Designing a minibinder for a conjugal transfer protein

A methionine sits amid the binding site on this conjugal transfer protein from Enterobacter agglomerans, with cysteines, glycine-containing loops and aspartates around it. A 94-residue minibinder lays its first two helices across this surface.

Target sequence: MKLSATAVALLCLTASYAAPSYAKDPCATVMCMYGKVTGNSGGDDCKGPEKDFFDIVKKKKGKFQASKTSDARKTFLVECKGADPSSIAEIISKFGRSS

Starting binder: GVKKVKKVIKFIHTFFEFFMKRFREALKRGDKEEIRELNFQFRQPHFFFKKIIKKKKKKKKKKEKKLFREMEKEFERMEREFNRLARRFYKKLN

The two are predicted to dock like this:
Amino acid sequence: MKLSATAVALLCLTASYAAPSYAKDPCATVMCMYGKVTGNSGGDDCKGPEKDFFDIVKKKKGKFQASKTSDARKTFLVECKGADPSSIAEIISKFGRSS
Amino acid sequence: GVKKVKKVIKFIHTFFEFFMKRFREALKRGDKEEIRELNFQFRQPHFFFKKIIKKKKKKKKKKEKKLFREMEKEFERMEREFNRLARRFYKKLN
Repeated sequence: MKLSATAVALLCLTASYAAPSYAKDPCATVMCMYGKVTGNSGGDDCKGPEKDFFDIVKKKKGKFQASKTSDARKTFLVECKGADPSSIAEIISKFGRSS
Repeated sequence: GVKKVKKVIKFIHTFFEFFMKRFREALKRGDKEEIRELNFQFRQPHFFFKKIIKKKKKKKKKKEKKLFREMEKEFERMEREFNRLARRFYKKLN
């Protein structure tokens, strides 16, 4: 469908613009969360990337949706093109369904 | 402990190898947008992780500090390899 060309252009424009002072970084989140999986916390520098992961929450009628939350968190982590699937799976297995 | 640090070192190595596989595939296809995106994504985790390693070295006991120095050296080697391939590609673009 050619109707997506305008939508693609808008998405590209929004992706090109810098977010406010802190932009989400899926690769930092993968590294920080894997550190958390292995008990090697990244300390204060990982607080933001970890928050980006845990702030991804899906609710229906005010109720926490663990499965949908896990899927959304995985979708964010896969945006890091360097993260291998097994490392993402380890993160999601341990923390994907947690509130 | 030493086991947990070694597991993180293996993860970093696997991350870099998977990244380089994707980068080489993008180079073969001549996918300029994917190449630029991969270069951008390499820079973000690279700088971020170097900062964490440096801070962890300062706070760690002698045995763990040695492992973080080894991790830092391995990360620098991976950076040089990435930059070498990226320079070859950008040379062909211009």

None of these binders was made or assayed, so every structure and outcome is a prediction. Each step changes binder residues in the baseline, the best design so far.

With arginine in place of Gln44, how well does this binder bind? Better than before, by prediction, and the change enters the baseline. On helix 2, glutamine rests against target Asp25. Arginine keeps that contact and adds a salt bridge, the likely source of the gain.

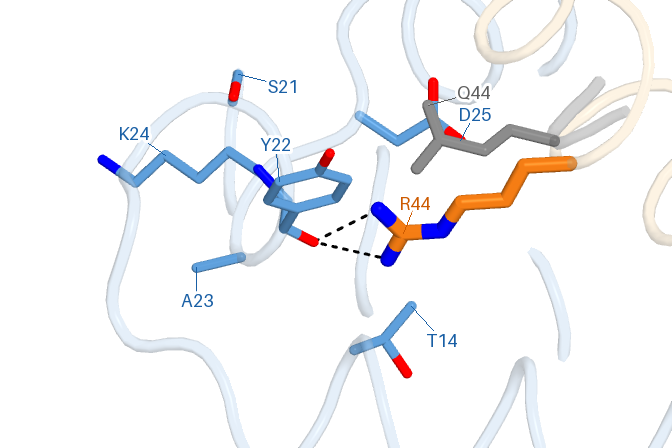
Arginine (orange) in place of Gln44 (gray, overlaid on the new pose), with target residues including Lys24 and Asp25 in blue. Dashes in these pictures mark polar contacts in a single prediction; the discussion ignores those that don't recur across predictions.

How do glutamate in place of Lys21, aspartate in place of Gln41 and histidine in place of Pro45 affect the bound state? The modelled complex is greatly stabilised, and all three carry forward. On helix 2, His45 keeps proline's contact with target Cys27 and adds a hydrogen bond to Asp25, while Asp41 gives up glutamine's hold around target Lys81. Position 21 makes no lasting contact either way. The pose also shifts, bringing binder Ile12 onto target Met31, so no single change earns the credit.

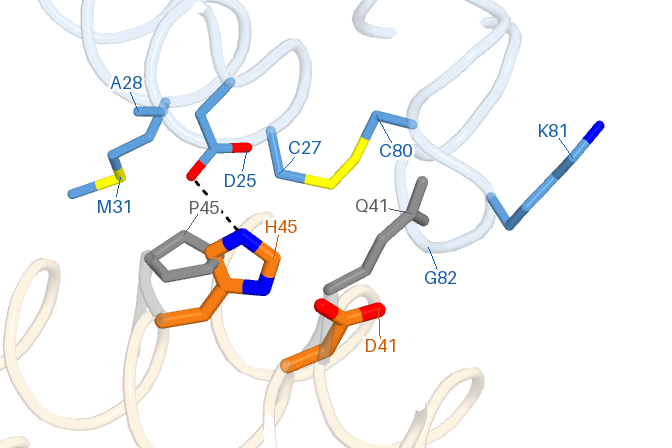
Aspartate in place of Gln41 and histidine in place of Pro45, with target Asp25, Cys27 and Lys81.

How do asparagine in place of Val8 and alanine in place of Phe23 alter the interaction? The predicted interaction is greatly diminished. On helix 1, valine lies against target Thr38 and Asn40, which asparagine only grazes. Position 23 has no steady target contact, though losing its ring could affect the binder's fold.

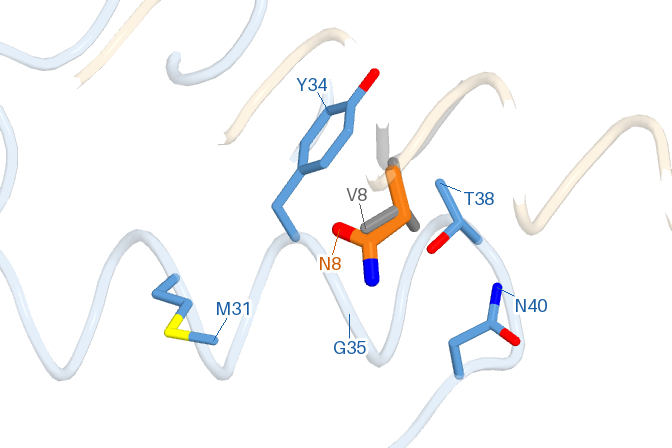
Asparagine in place of Val8, with target Tyr34, Thr38 and Asn40.

What is the likely effect of valine in place of Ile12 and arginine in place of Lys56? A loss in predicted binding. Valine still reaches target Met31. Arginine keeps a hydrogen bond to the target backbone at Asn40 but loses the one at Ser41. Either the smaller nonpolar group or the missing bond could be responsible.

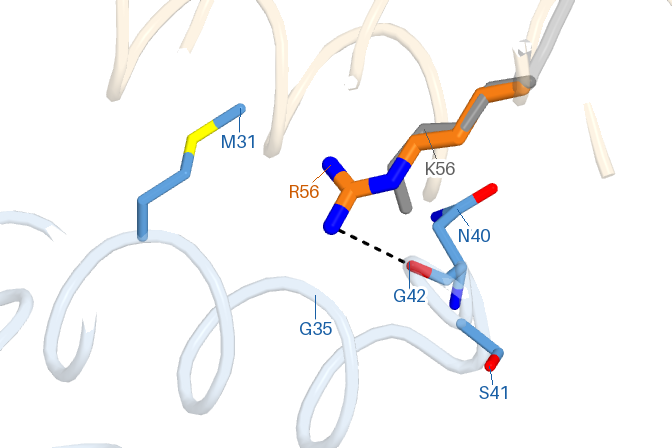
Arginine in place of Lys56, overlaid, with target Asn40 and Ser41.

Do glycine in place of Lys4 and glutamine in place of Thr14 improve binding? Yes, as modelled, and both join the baseline. On helix 1, position 4 trades contact with target Thr38 for a backbone hydrogen bond to Asn40, while position 14 eases away from target Asp84. Glycine may let the backbone approach more closely, but the two effects are not separated.

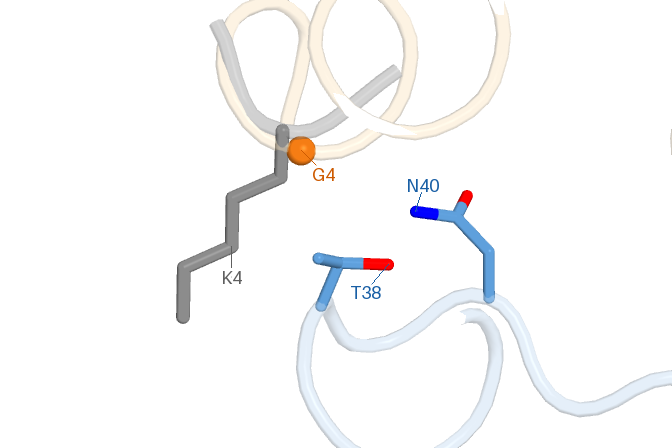
Glycine in place of Lys4, overlaid, with target Thr38 and Asn40.

Isoleucine in place of Phe15: keep or toss? Toss; predicted binding worsens sharply. The helix 1 ring covers target Cys27, Cys80 and Gly82, whereas isoleucine meets Met31 and Ala83. Binder Lys7 also loses its salt bridge to target Glu90, so the cost may extend beyond local packing.

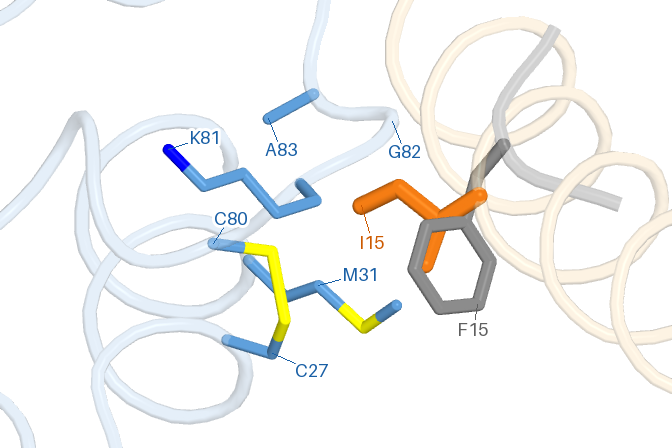
Isoleucine in place of Phe15, with target Cys27, Met31, Cys80 and Ala83.

With arginine in place of Lys51, how well does this binder bind? About as well as before, by prediction, so the baseline stands. Both side chains reach from helix 2 to form a salt bridge with target Asp45, suggesting that either positive group serves.

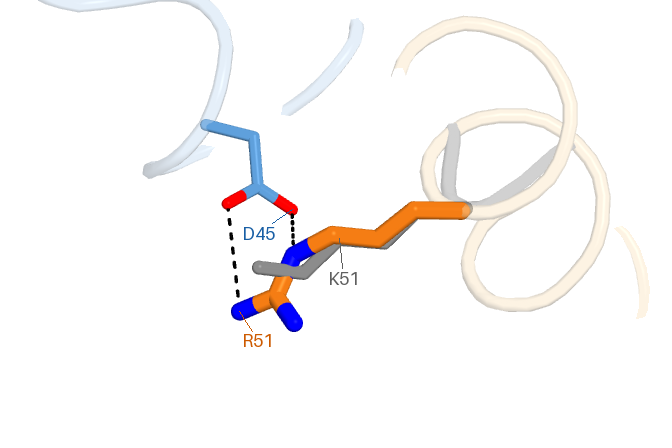
Arginine in place of Lys51, with target Asp45.

How does isoleucine in place of Phe48 affect the bound state? The modelled complex is destabilised. The helix 2 ring sits against target Ala28, Cys32 and Asp45. Isoleucine merely brushes target Asp25, and probably lacks the reach to fill that patch.

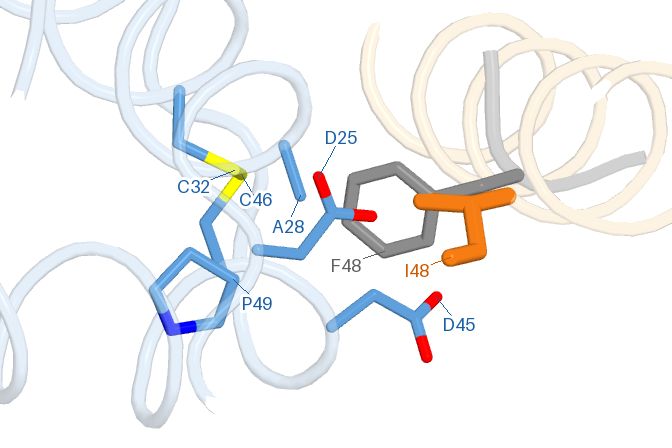
Isoleucine in place of Phe48, with target Asp25, Ala28, Cys32 and Asp45.

How do tyrosine in place of Arg22 and serine in place of Lys55 alter the interaction? The computed interaction is much diminished. Tyrosine removes a positive charge near target Lys81, but also the packing against it. Serine forfeits the salt bridge to target Asp45. Together these losses apparently outweigh any relief from repulsion.

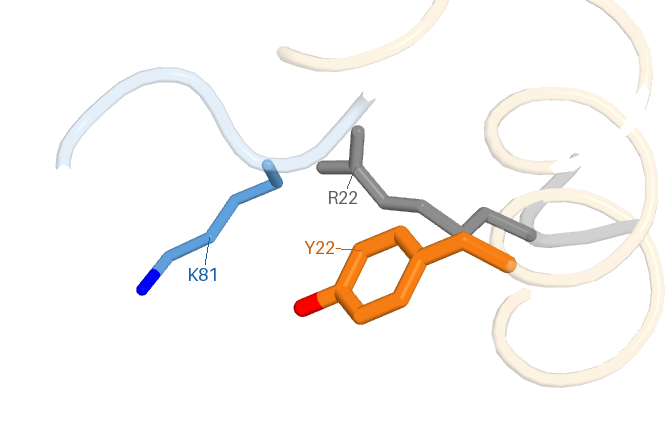
Tyrosine in place of Arg22, with target Lys81.

What is the likely effect of leucine in place of Phe11, isoleucine in place of Phe48 and lysine in place of Phe49? A large predicted loss in binding. In the baseline, Phe11 nestles among target Val30, Met31, Tyr34, Ala83 and Ser87, while the other rings cover Ala28, Cys32 and Met31. The variant cannot be placed reliably, plausibly because so much aromatic surface disappears at once.

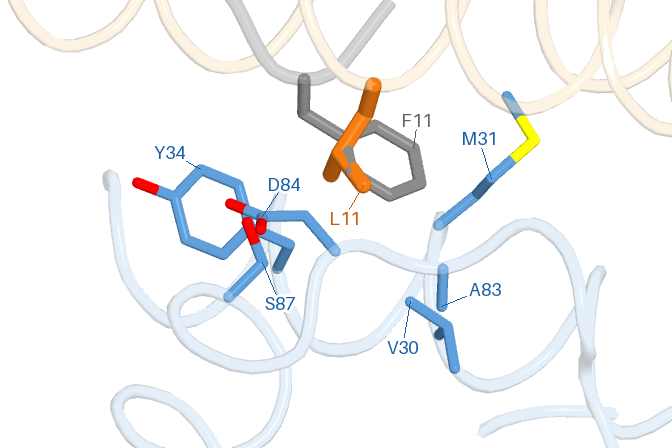
Leucine in place of Phe11, with target Val30, Met31, Tyr34 and Ser87.

Does asparagine in place of Val8, on its own, improve binding? No, it makes predicted binding far worse. Asparagine again only skims target Asn40, and binder Ile12 and Ile52 come off target Met31. This change is harmful even with binder Phe23 intact, which suggests that position 8 needs a nonpolar side chain.

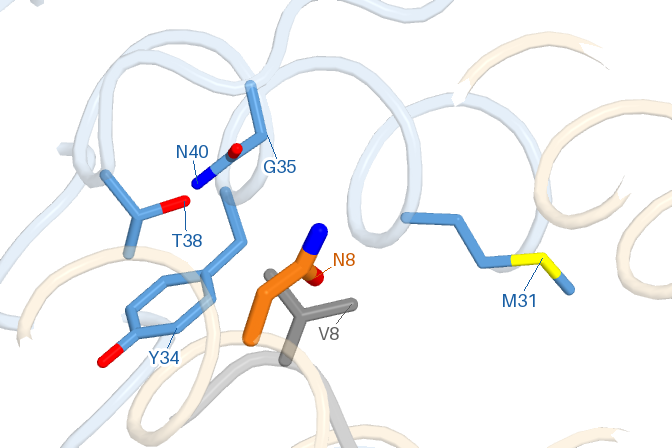
Asparagine in place of Val8, with target Met31, Thr38 and Asn40.

Isoleucine in place of Phe15 and glycine in place of Phe18: keep or toss? Toss; modelled binding falls steeply. These rings together cover target Cys27 and the Cys80 to Gly82 loop. Afterwards, isoleucine touches only target Gly82 and glycine holds nothing. Glycine may also loosen helix 1.

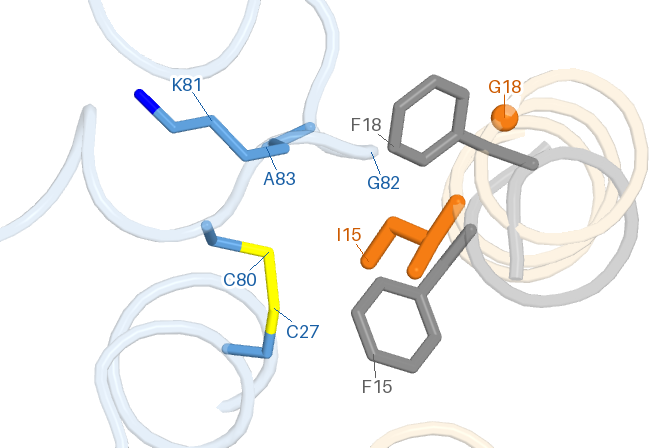
Isoleucine in place of Phe15 and glycine in place of Phe18, with target Cys80, Lys81 and Gly82.

With leucine in place of Val8 and arginine in place of Lys56, how well does this binder bind? It is expected to bind about as well, and neither change is kept. Leucine retains target Asn40 and adds Met31, consistent with a nonpolar preference. Arginine's hydrogen bond goes to the target backbone at Ser41 instead of Asn40, and binder Gly4 loses its bond. Gains and losses may cancel.

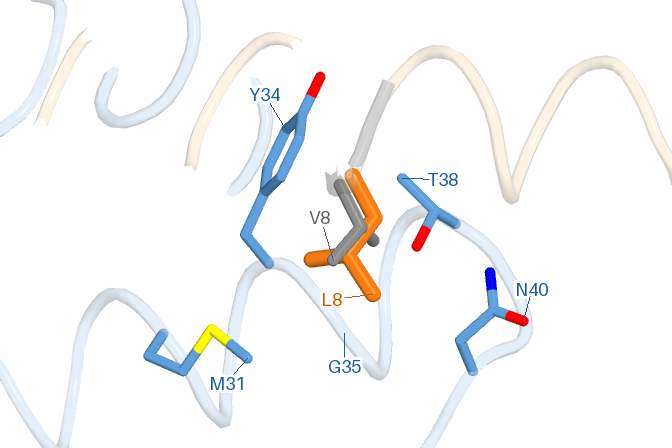
Leucine in place of Val8, with target Met31 and Asn40.

How does lysine in place of Phe48 affect the bound state? The computed complex is strongly destabilised. Lysine abandons target Ala28, Cys32 and Asp45 for a salt bridge with Asp25, which loses its hydrogen bond to binder His45. The new charge pair seems a poor substitute for the ring's packing.

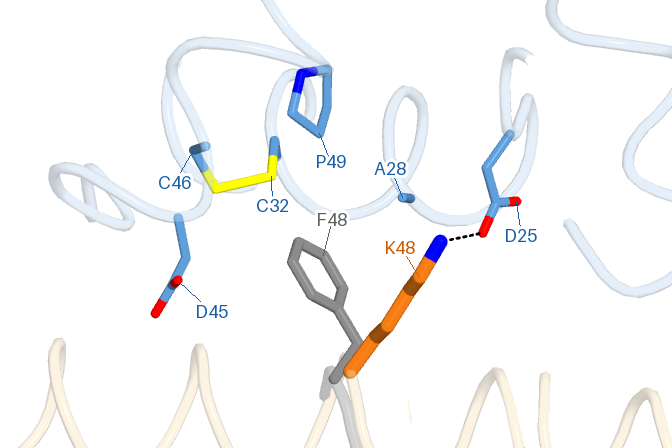
Lysine in place of Phe48, with target Asp25, Ala28 and Cys32.

How do asparagine in place of Gly4 and methionine in place of Tyr90 alter the interaction? It is predicted to weaken greatly. Asparagine bonds to the backbone of target Thr38, replacing glycine's bond to Asn40, and binder Lys7 loses its salt bridge. Binder position 90, on helix 3, has no steady target contact but could act through the fold, so blame remains uncertain.

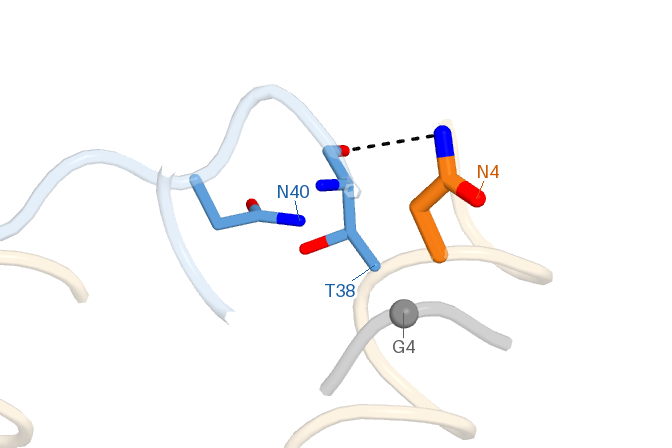
Asparagine in place of Gly4, with target Thr38 and Asn40.

What is the likely effect of isoleucine in place of Phe15 and methionine in place of Lys56? No real difference in predicted binding, so the baseline stays. Isoleucine now meets target Cys80 and Ala83. Methionine keeps contact with target Asn40 and forms a backbone-to-backbone hydrogen bond with Ser41. Since Ile15 alone is costly, methionine appears to compensate, though the contacts do not clearly show how.

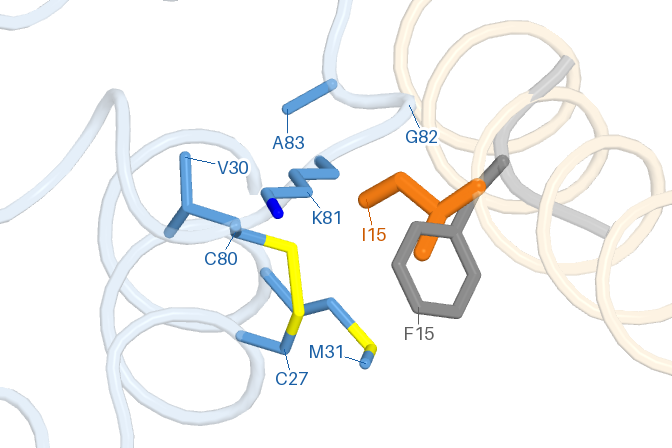
Isoleucine in place of Phe15, with target Cys27, Cys80 and Ala83.

Do arginine in place of Lys7, isoleucine in place of Gln14 and tyrosine in place of His45 improve binding? No, predicted binding is worse. Arginine keeps the salt bridge to target Glu90 but leaves Tyr34, isoleucine settles on target Asp84, and tyrosine preserves the hydrogen bond to target Asp25. Binder Phe48 slips off target Asp45. These contacts identify no single culprit.

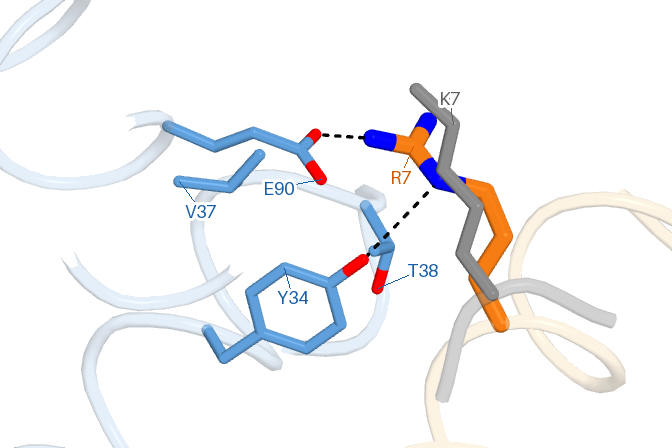
Arginine in place of Lys7, with target Tyr34, Thr38 and Glu90.

Asparagine in place of Val5: keep or toss? Toss; computed binding is much worse. Valine scarcely meets target Asn40, and asparagine gains a hydrogen bond to it. Yet binder Arg22, Ile52 and Lys55 lose their packing against target Lys81, Met31 and Asp45, respectively. A new bond near the start of helix 1 may come at the expense of the wider fit.

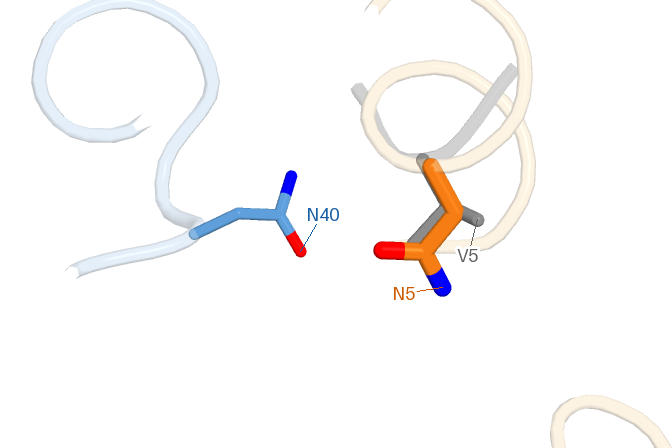
Asparagine in place of Val5, with target Asn40.

The best design overall comes from the fifth step. It carries Gly4, Gln14, Glu21, Asp41, Arg44 and His45, and is predicted to bind far better than the start, with a confidently modelled interface.

Final binder: GVKGVKKVIKFIHQFFEFFMERFREALKRGDKEEIRELNFDFRRHHFFFKKIIKKKKKKKKKKEKKLFREMEKEFERMEREFNRLARRFYKKLN

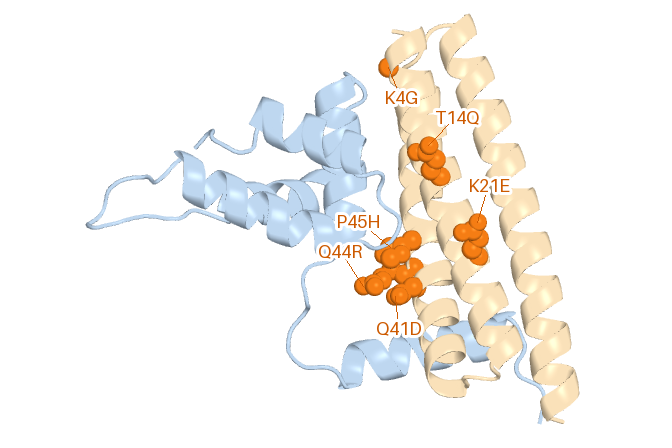
The final complex, with the target pale blue, the binder pale orange and side chains that differ from the start as orange spheres.

The predictions favor a nonpolar centre. Binder Phe11, Ile12, Phe49 and Ile52 gather around target Met31, binder Phe15 and Phe18 cover the target's Cys80 to Gly82 loop, and binder Phe48 lies over target Ala28 and Cys32. Single changes support rings at 15 and 48 and valine over asparagine at 5 and 8, although isoleucine at 15 is tolerated alongside Met56.

Around that centre, they favor positive binder side chains facing target acids: Arg44 at Asp25, Lys55 and either lysine or arginine at 51 at Asp45, and Lys7 at Glu90. Hydrogen bonds from binder His45 to target Asp25 and from binder Gly4 to target Asn40 also accompany gains, though neither is tested alone. The predictions argue against stripping away the rings or trading nonpolar packing for an extra polar bond.